Mutational analysis of a nanobody against a Rhodobacterales glutathione S-transferase domain protein

The site examined on this glutathione S-transferase domain protein from Rhodobacterales mixed nonpolar side chains with arginines and acidic residues across strands, loops and helical turns. A binder had to cover the nonpolar surface without cutting those charges off from water or polar partners. All structures and outcomes described here were computed by a structure prediction model, and none was tested experimentally.

Target sequence: MTAPDARLTVIQRPLSGNCWKVRLCLAEVQRPYRTVAPEDLPEAAFSRFSRRRRIPVLLEEGRPPLEESAAILLRLARGTDLLPERFGDVVLSWLIWDQAELSKPLALPRHYARTGQSGARAEEIARLRQEAHAGLAFLDGWLSARDWLAGDGFTVADLGLHCYVALAGEGGTDIAPYPAVRAWLDRIRARPRWQPLTA

Starting nanobody sequence: QVQLQESGGGLVQAGGSLRLSCAASGNLSTFILVGWYRQAPGKEREFVAAILSNGVAAYADSVKGRFTISRDNAKNTVYLQMNSLKPEDTAVYYCASDSRKYWGQGTQVTVSS

Residues were numbered sequentially along each chain, rather than by an antibody scheme. Initially, the binder's CDR1 loop lay against target Arg34, Val36 and Pro42, CDR2 reached target Arg7, Thr9, Phe49 and their neighbours, and CDR3 met target Asp40. Each variant was made from, and compared with, the best design so far, called the incumbent. Mutations always refer to the binder.

The first variant combined S29D in CDR1 with L52F and S53R in CDR2, and came out far behind in the prediction. It could not be placed reliably on the target. In the incumbent, binder Ser53 and the backbone of Ser29 hydrogen-bonded to target Arg34, while binder Leu52 grazed target Thr9, Leu41 and Leu59. An arginine facing Arg34 might have been repelled, and a phenylalanine might have been too bulky, but these effects were not separated.

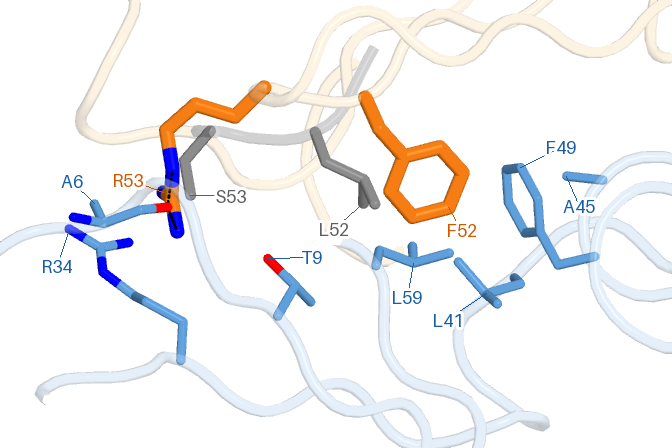
L52F and S53R near target Thr9, Arg34, Leu41 and Phe49, with old side chains in gray, new ones in orange and target residues in blue. These views use one predicted model apiece and draw its polar contacts as dashes; the text goes by what most predictions agree on, which may be fewer bonds.

With F31L, G55T and S99N, one in each CDR, the modelled interface deteriorated. The binding geometry again became uncertain. Binder Phe31 and Gly55 had made only glancing contact with target Arg34 and Glu61, respectively, whereas binder Ser99 had hydrogen-bonded to target Asp40. Losing that bond, or restricting the backbone at a former glycine, were possible causes.

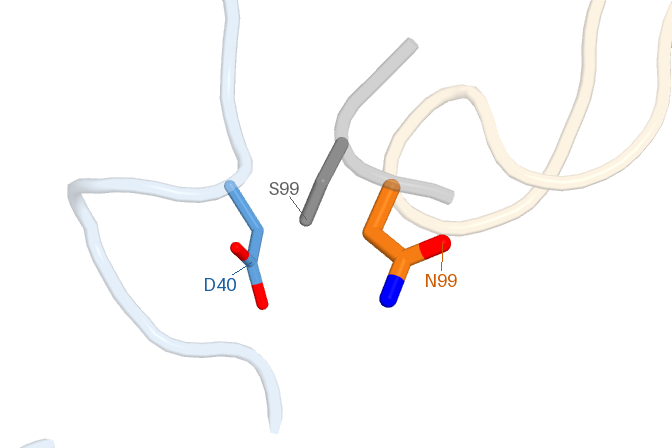
S99N beside target Asp40.

The combination of I32L, A57P and S99G fell far behind in the prediction, leaving no dependable model of the complex. Binder Ile32 had rested against target Arg34 and Val36, and binder Ala57 had brushed target Phe49. Proline removes a backbone hydrogen-bond donor and may have distorted CDR2, although the reshaped side chain at 32 and the missing hydroxyl at 99 could also have contributed.

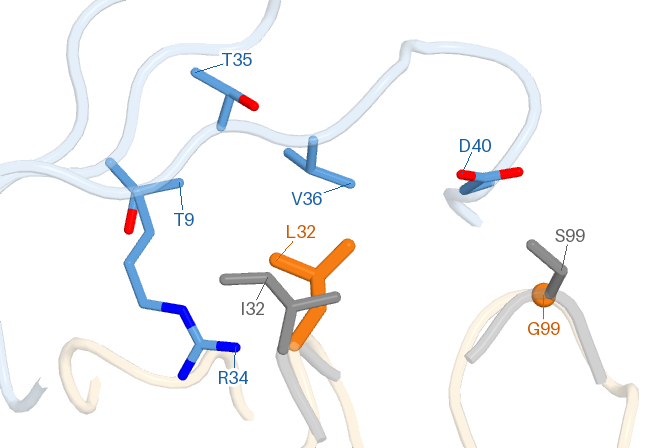
I32L and S99G laid onto the incumbent's pose, near target Arg34, Val36 and Asp40.

The single CDR2 mutation N54D caused a large deterioration of the modelled interface. No reliable pose remained. Binder Asn54 had lain against target Arg7 and hydrogen-bonded to target Thr9 and to the backbones of Arg7 and Leu59. Aspartate is nearly the same size, but it cannot donate hydrogen bonds as the amide does, and it would bring a negative charge near target Glu60 and Glu61. The position therefore appeared to need a neutral group able both to donate and to accept.

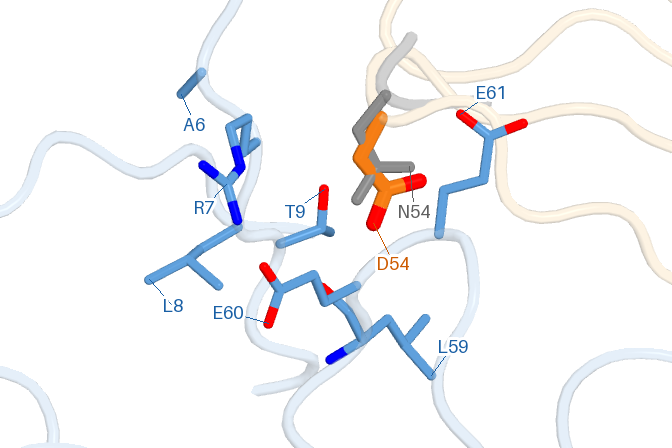
N54D laid onto the incumbent's pose, among target Arg7, Thr9, Leu59, Glu60 and Glu61.

A variant carrying S29D, I32D and A58E also came out far behind in the prediction, with its position on the target unresolved. Binder Ser29 had engaged target Arg34 through its backbone, Ile32 had covered target Arg34 and Val36, and Ala58 had nestled against target Ala45, Arg48 and Phe49. Despite the nearby arginines, the last two contacts depended on nonpolar surface, where burying carboxylates was probably costly.

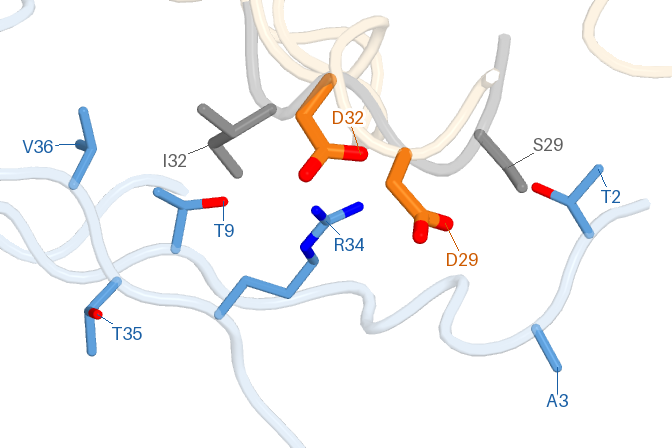
I32D and S29D laid onto the incumbent's pose, near target Thr9, Arg34 and Val36.

S99Y in CDR3 left the prediction essentially level. The tyrosine gave up the serine's hydrogen bond to target Asp40 and settled against target Val36 and Leu41, and the pose shifted. Binder Ile32 moved from target Arg34 and Val36 to Arg7, and binder Thr30 lost its backbone bond to Arg34. Binder Leu33 and Leu52 gained contacts with target Phe49 and Pro65, respectively. The gains and losses apparently offset one another, and the starting design remained the incumbent.

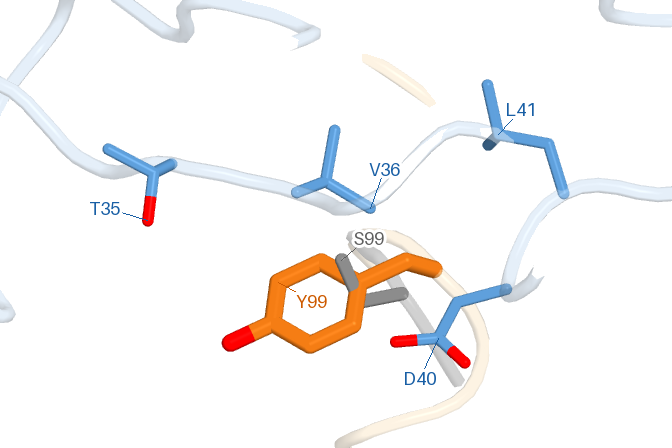
S99Y near target Val36, Asp40 and Leu41, with the old binder laid onto the new pose.

When L33V, A57T and D98G were introduced together, the modelled interface improved, and all three were carried forward. Binder Leu33 had contacted target Pro42, whereas the shorter valine met target Leu41. Binder Thr57 brushed target Phe49 much as alanine had. Binder Asp98 had lacked a steady partner, but Gly98 lightly approached target Glu39, Asp40 and Leu41, so removing a negative charge near this acidic stretch may have helped. Binder Leu52 also closed onto target Thr9. The gain came despite the loss of hydrogen bonds from binder Thr30 and Ser99 and of the contact between binder Val56 and target Glu61.

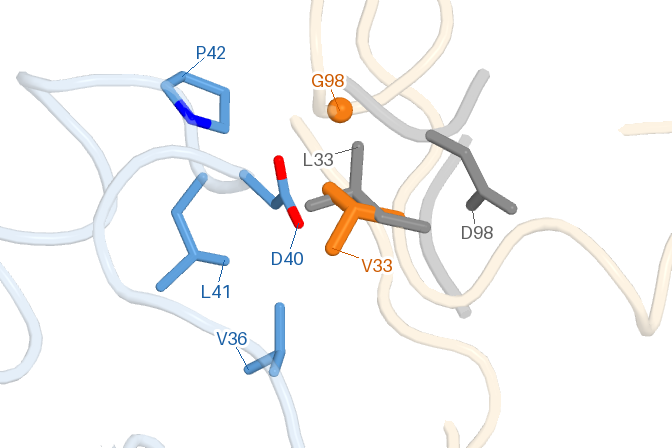
L33V and D98G near target Val36, Asp40, Leu41 and Pro42.

The next variant joined I32V to the reversions V33L and G98D, and it came out far behind in the prediction. Binder Val32 kept the contacts with target Arg34 and Val36, Leu33 returned from target Leu41 to Pro42, and Asp98 lay at the edge of target Asp40. This was consistent with a benefit from Val33, Gly98 or both, although the smaller side chain at 32 might also have been responsible.

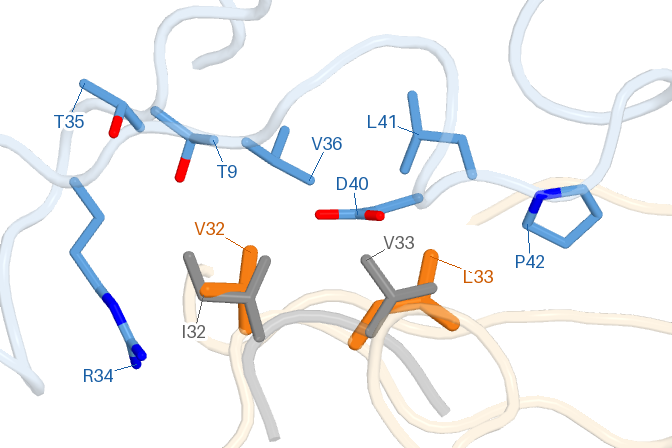
I32V and V33L near target Arg34, Val36, Leu41 and Pro42.

On its own, I32L made the modelled interface deteriorate. Leucine touched the same target residues as isoleucine, Arg34 and Val36, so the contacts did not account for the difference. The two are isomers, which suggested that the branching of isoleucine better suited this surface or the conformation of CDR1.

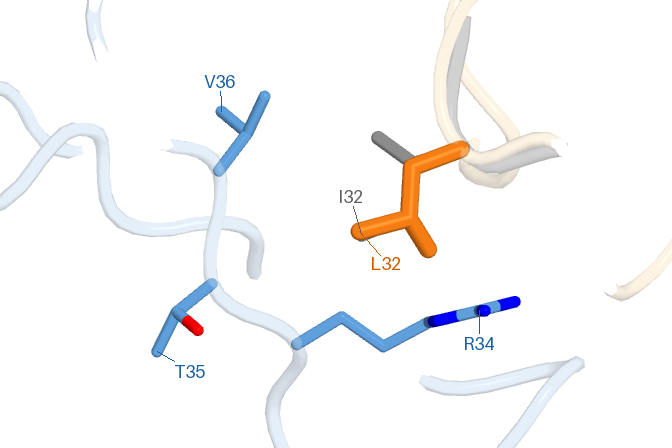
I32L against target Arg34, Thr35 and Val36.

Combining S29R, I32L and L52Y put the design far behind in the prediction, and no trustworthy pose emerged. The set included the unfavorable leucine at 32 and placed an arginine where the binder's backbone had bonded to target Arg34. It also required a large ring to fit where binder Leu52 had sat against target Thr9 and Phe49. Charge repulsion and crowding were both plausible additional penalties.

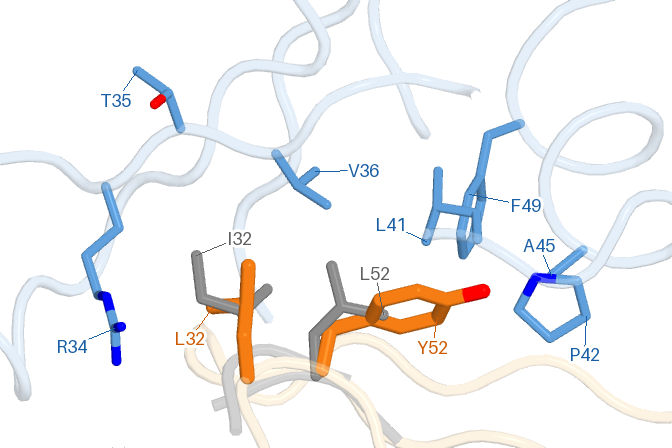
L52Y and I32L laid onto the incumbent's pose, near target Arg34, Val36, Leu41 and Phe49.

The CDR1 mutation F31I came out ahead in the prediction and was retained in the new incumbent. Neither phenylalanine nor isoleucine at this position made steady contact with the target. The only new contact was elsewhere, between binder framework residue Phe47 and target Ala45. The benefit was presumably indirect, perhaps arising from the way CDR1 folded against the rest of the nanobody.

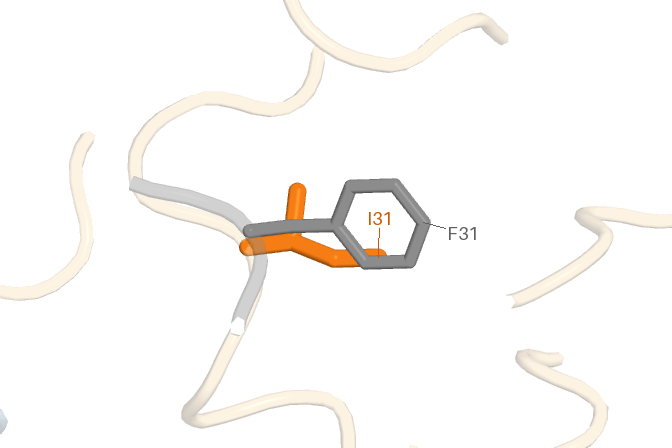
F31I, with no target residue close enough to be drawn.

T57R, G98N and S99G together produced no appreciable change in the prediction and were not adopted. Binder Arg57 exchanged a slight contact with target Phe49 for a salt bridge to target Glu61, and binder Asn98 pressed against target Asp40, which glycine had only skirted. However, binder Ser99 had by this stage formed hydrogen bonds to the backbones of target Glu39 and Asp40, and Gly99 kept neither. The added salt bridge thus brought no net advantage in this combination.

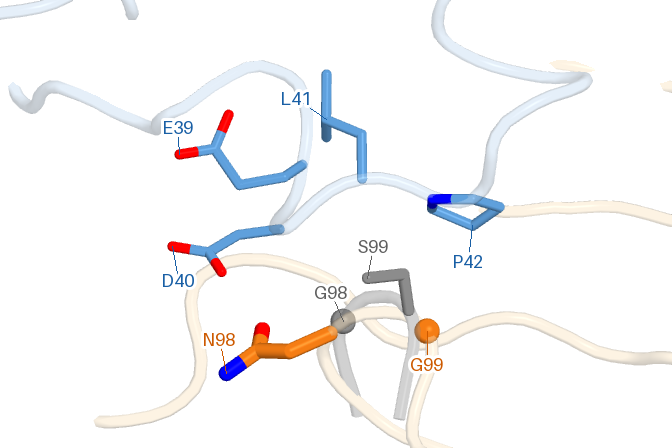
S99G and G98N beside target Glu39, Asp40, Leu41 and Pro42.

Tested alone, S99N also finished about even with the incumbent in the prediction. Asparagine lost both hydrogen bonds to the target backbone at Glu39 and Asp40, keeping only marginal contact with Asp40. Those bonds therefore seemed dispensable in this background.

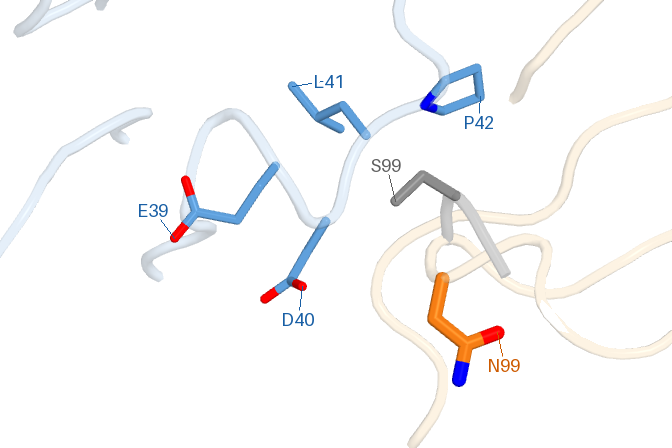
S99N beside target Glu39, Asp40, Leu41 and Pro42.

The modelled interface deteriorated sharply with S29K, N54G and G55K. Binder Lys29 formed a salt bridge with target Asp5 in place of the backbone bond to Arg34, and binder Lys55 leaned on target Glu61. Binder Gly54, however, lost all of the asparagine's hydrogen bonds to target Arg7, Thr9 and Leu59. Binder Phe47, Val56 and Ala58 parted from target Ala45, Glu60 and Phe49, respectively, and binder Lys64 approached the like-charged target Arg48. Given the result for N54D, removal of the amide was the likeliest cause, though it was not isolated here.

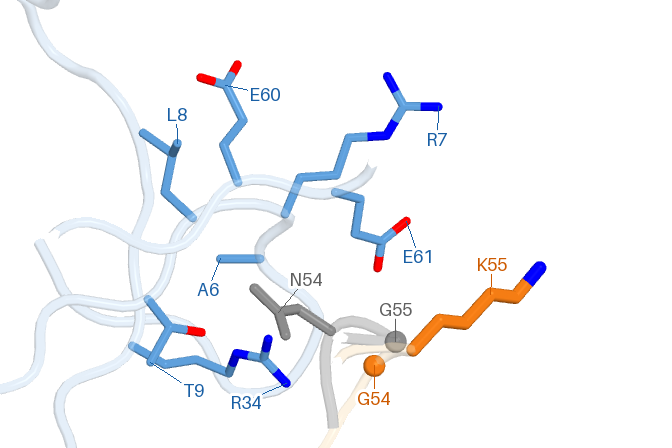
N54G and G55K near target Arg7, Thr9, Glu60 and Glu61.

S99F came out behind in the prediction. The phenylalanine only grazed target Asp40, and both bonds to the target backbone disappeared. Since asparagine had lost the same bonds without penalty, the cause was more likely a large nonpolar ring left with little to cover beside acidic residues. Tyrosine had been tolerated here, but in an earlier design and a shifted pose where it found nonpolar partners.

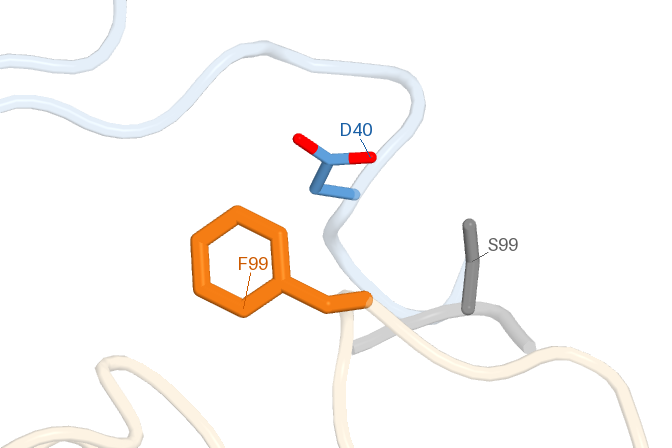
S99F near target Asp40, with the old binder laid onto the new pose.

With G55Q, S99G and R100G, the modelled interface improved, and this variant became the incumbent. Binder Gln55 lay against target Glu61, which glycine had scarcely reached. Binder Gly99 kept the backbone-to-backbone bond with target Asp40 while losing the bond to Glu39, and neither arginine nor glycine at 100 had a steady target contact. Binder Leu52 additionally met target Leu41. Fuller contact at 55 and a more pliable CDR3 could each have helped, but no mutation could be credited separately.

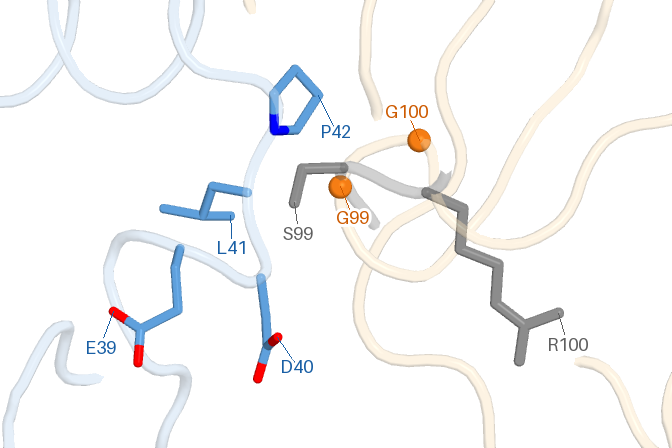
S99G and R100G near target Glu39, Asp40, Leu41 and Pro42.

A variant with L52I, Y59A and G98M came out far behind in the prediction. Binder Ile52 still contacted target Leu41 and Phe49 but no longer reached Thr9. Binder Ala59 preserved the backbone bond to target Arg48, and Met98 made only slight contact with target Asp40. Although binder Gln55 gained a hydrogen bond to target Glu61, binder Ser53 lost its bond to target Arg34 and Asn54 pulled away from target Arg7. This suggested that the tip of CDR2 had been displaced, possibly by the altered branching at 52 or the loss of the supporting ring at 59.

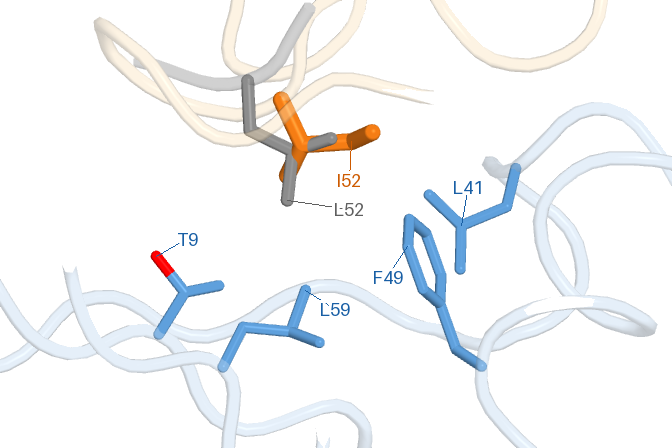
L52I among target Thr9, Leu41, Phe49 and Leu59.

The best design overall carried F31I, L33V, G55Q, A57T, D98G, S99G and R100G. It came out far ahead of the starting nanobody in the prediction, and its interface was modelled with confidence.

Final nanobody sequence: QVQLQESGGGLVQAGGSLRLSCAASGNLSTIIVVGWYRQAPGKEREFVAAILSNQVTAYADSVKGRFTISRDNAKNTVYLQMNSLKPEDTAVYYCASGGGKYWGQGTQVTVSS

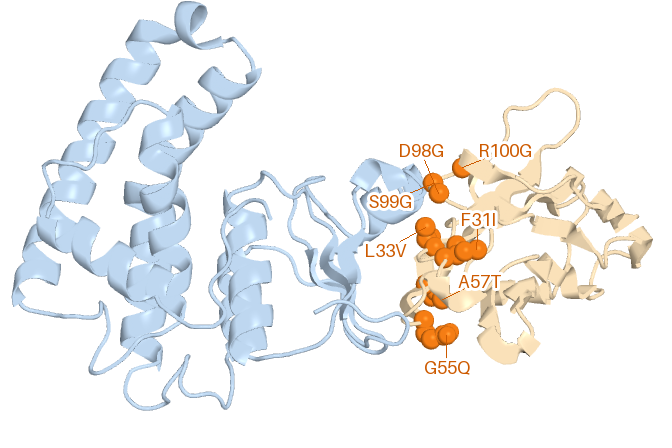
The final complex, with the target in pale blue, the binder in pale orange and side chains that differ from the start as orange spheres.

Taken together, the predictions favored a binder anchored through CDR2. The clearest preference was for asparagine at binder position 54, bonding to target Thr9 and the backbones of Arg7 and Leu59. Binder Ser53 and the backbone of Ser29 held target Arg34. Compact nonpolar side chains covered the adjoining surface: binder Ile32 on target Arg34 and Val36, Val33 on Leu41, Leu52 on Thr9, Leu41 and Phe49, and Val56 and Ala58 around Phe49. The binder's framework contributed Tyr37 and Phe47 against target Pro42, and Asp61 in a salt bridge with target Arg48. Isoleucine was favored at binder position 31, away from the interface, and the best design had glutamine at 55 beside target Glu61 and a glycine-rich CDR3 beside target Asp40.

The predictions disfavored aspartate at binder position 54, leucine at 32 and phenylalanine at 99, each tested alone. On the weaker evidence of combined mutations, they also argued against replacing Leu52, placing charges at 29, 32, 53 or 58, putting proline at 57, and restoring an acid at 98. New salt bridges at the rim did not accompany any predicted gain, so preserving the CDR2 hydrogen bonds and the close nonpolar fit appeared to matter more.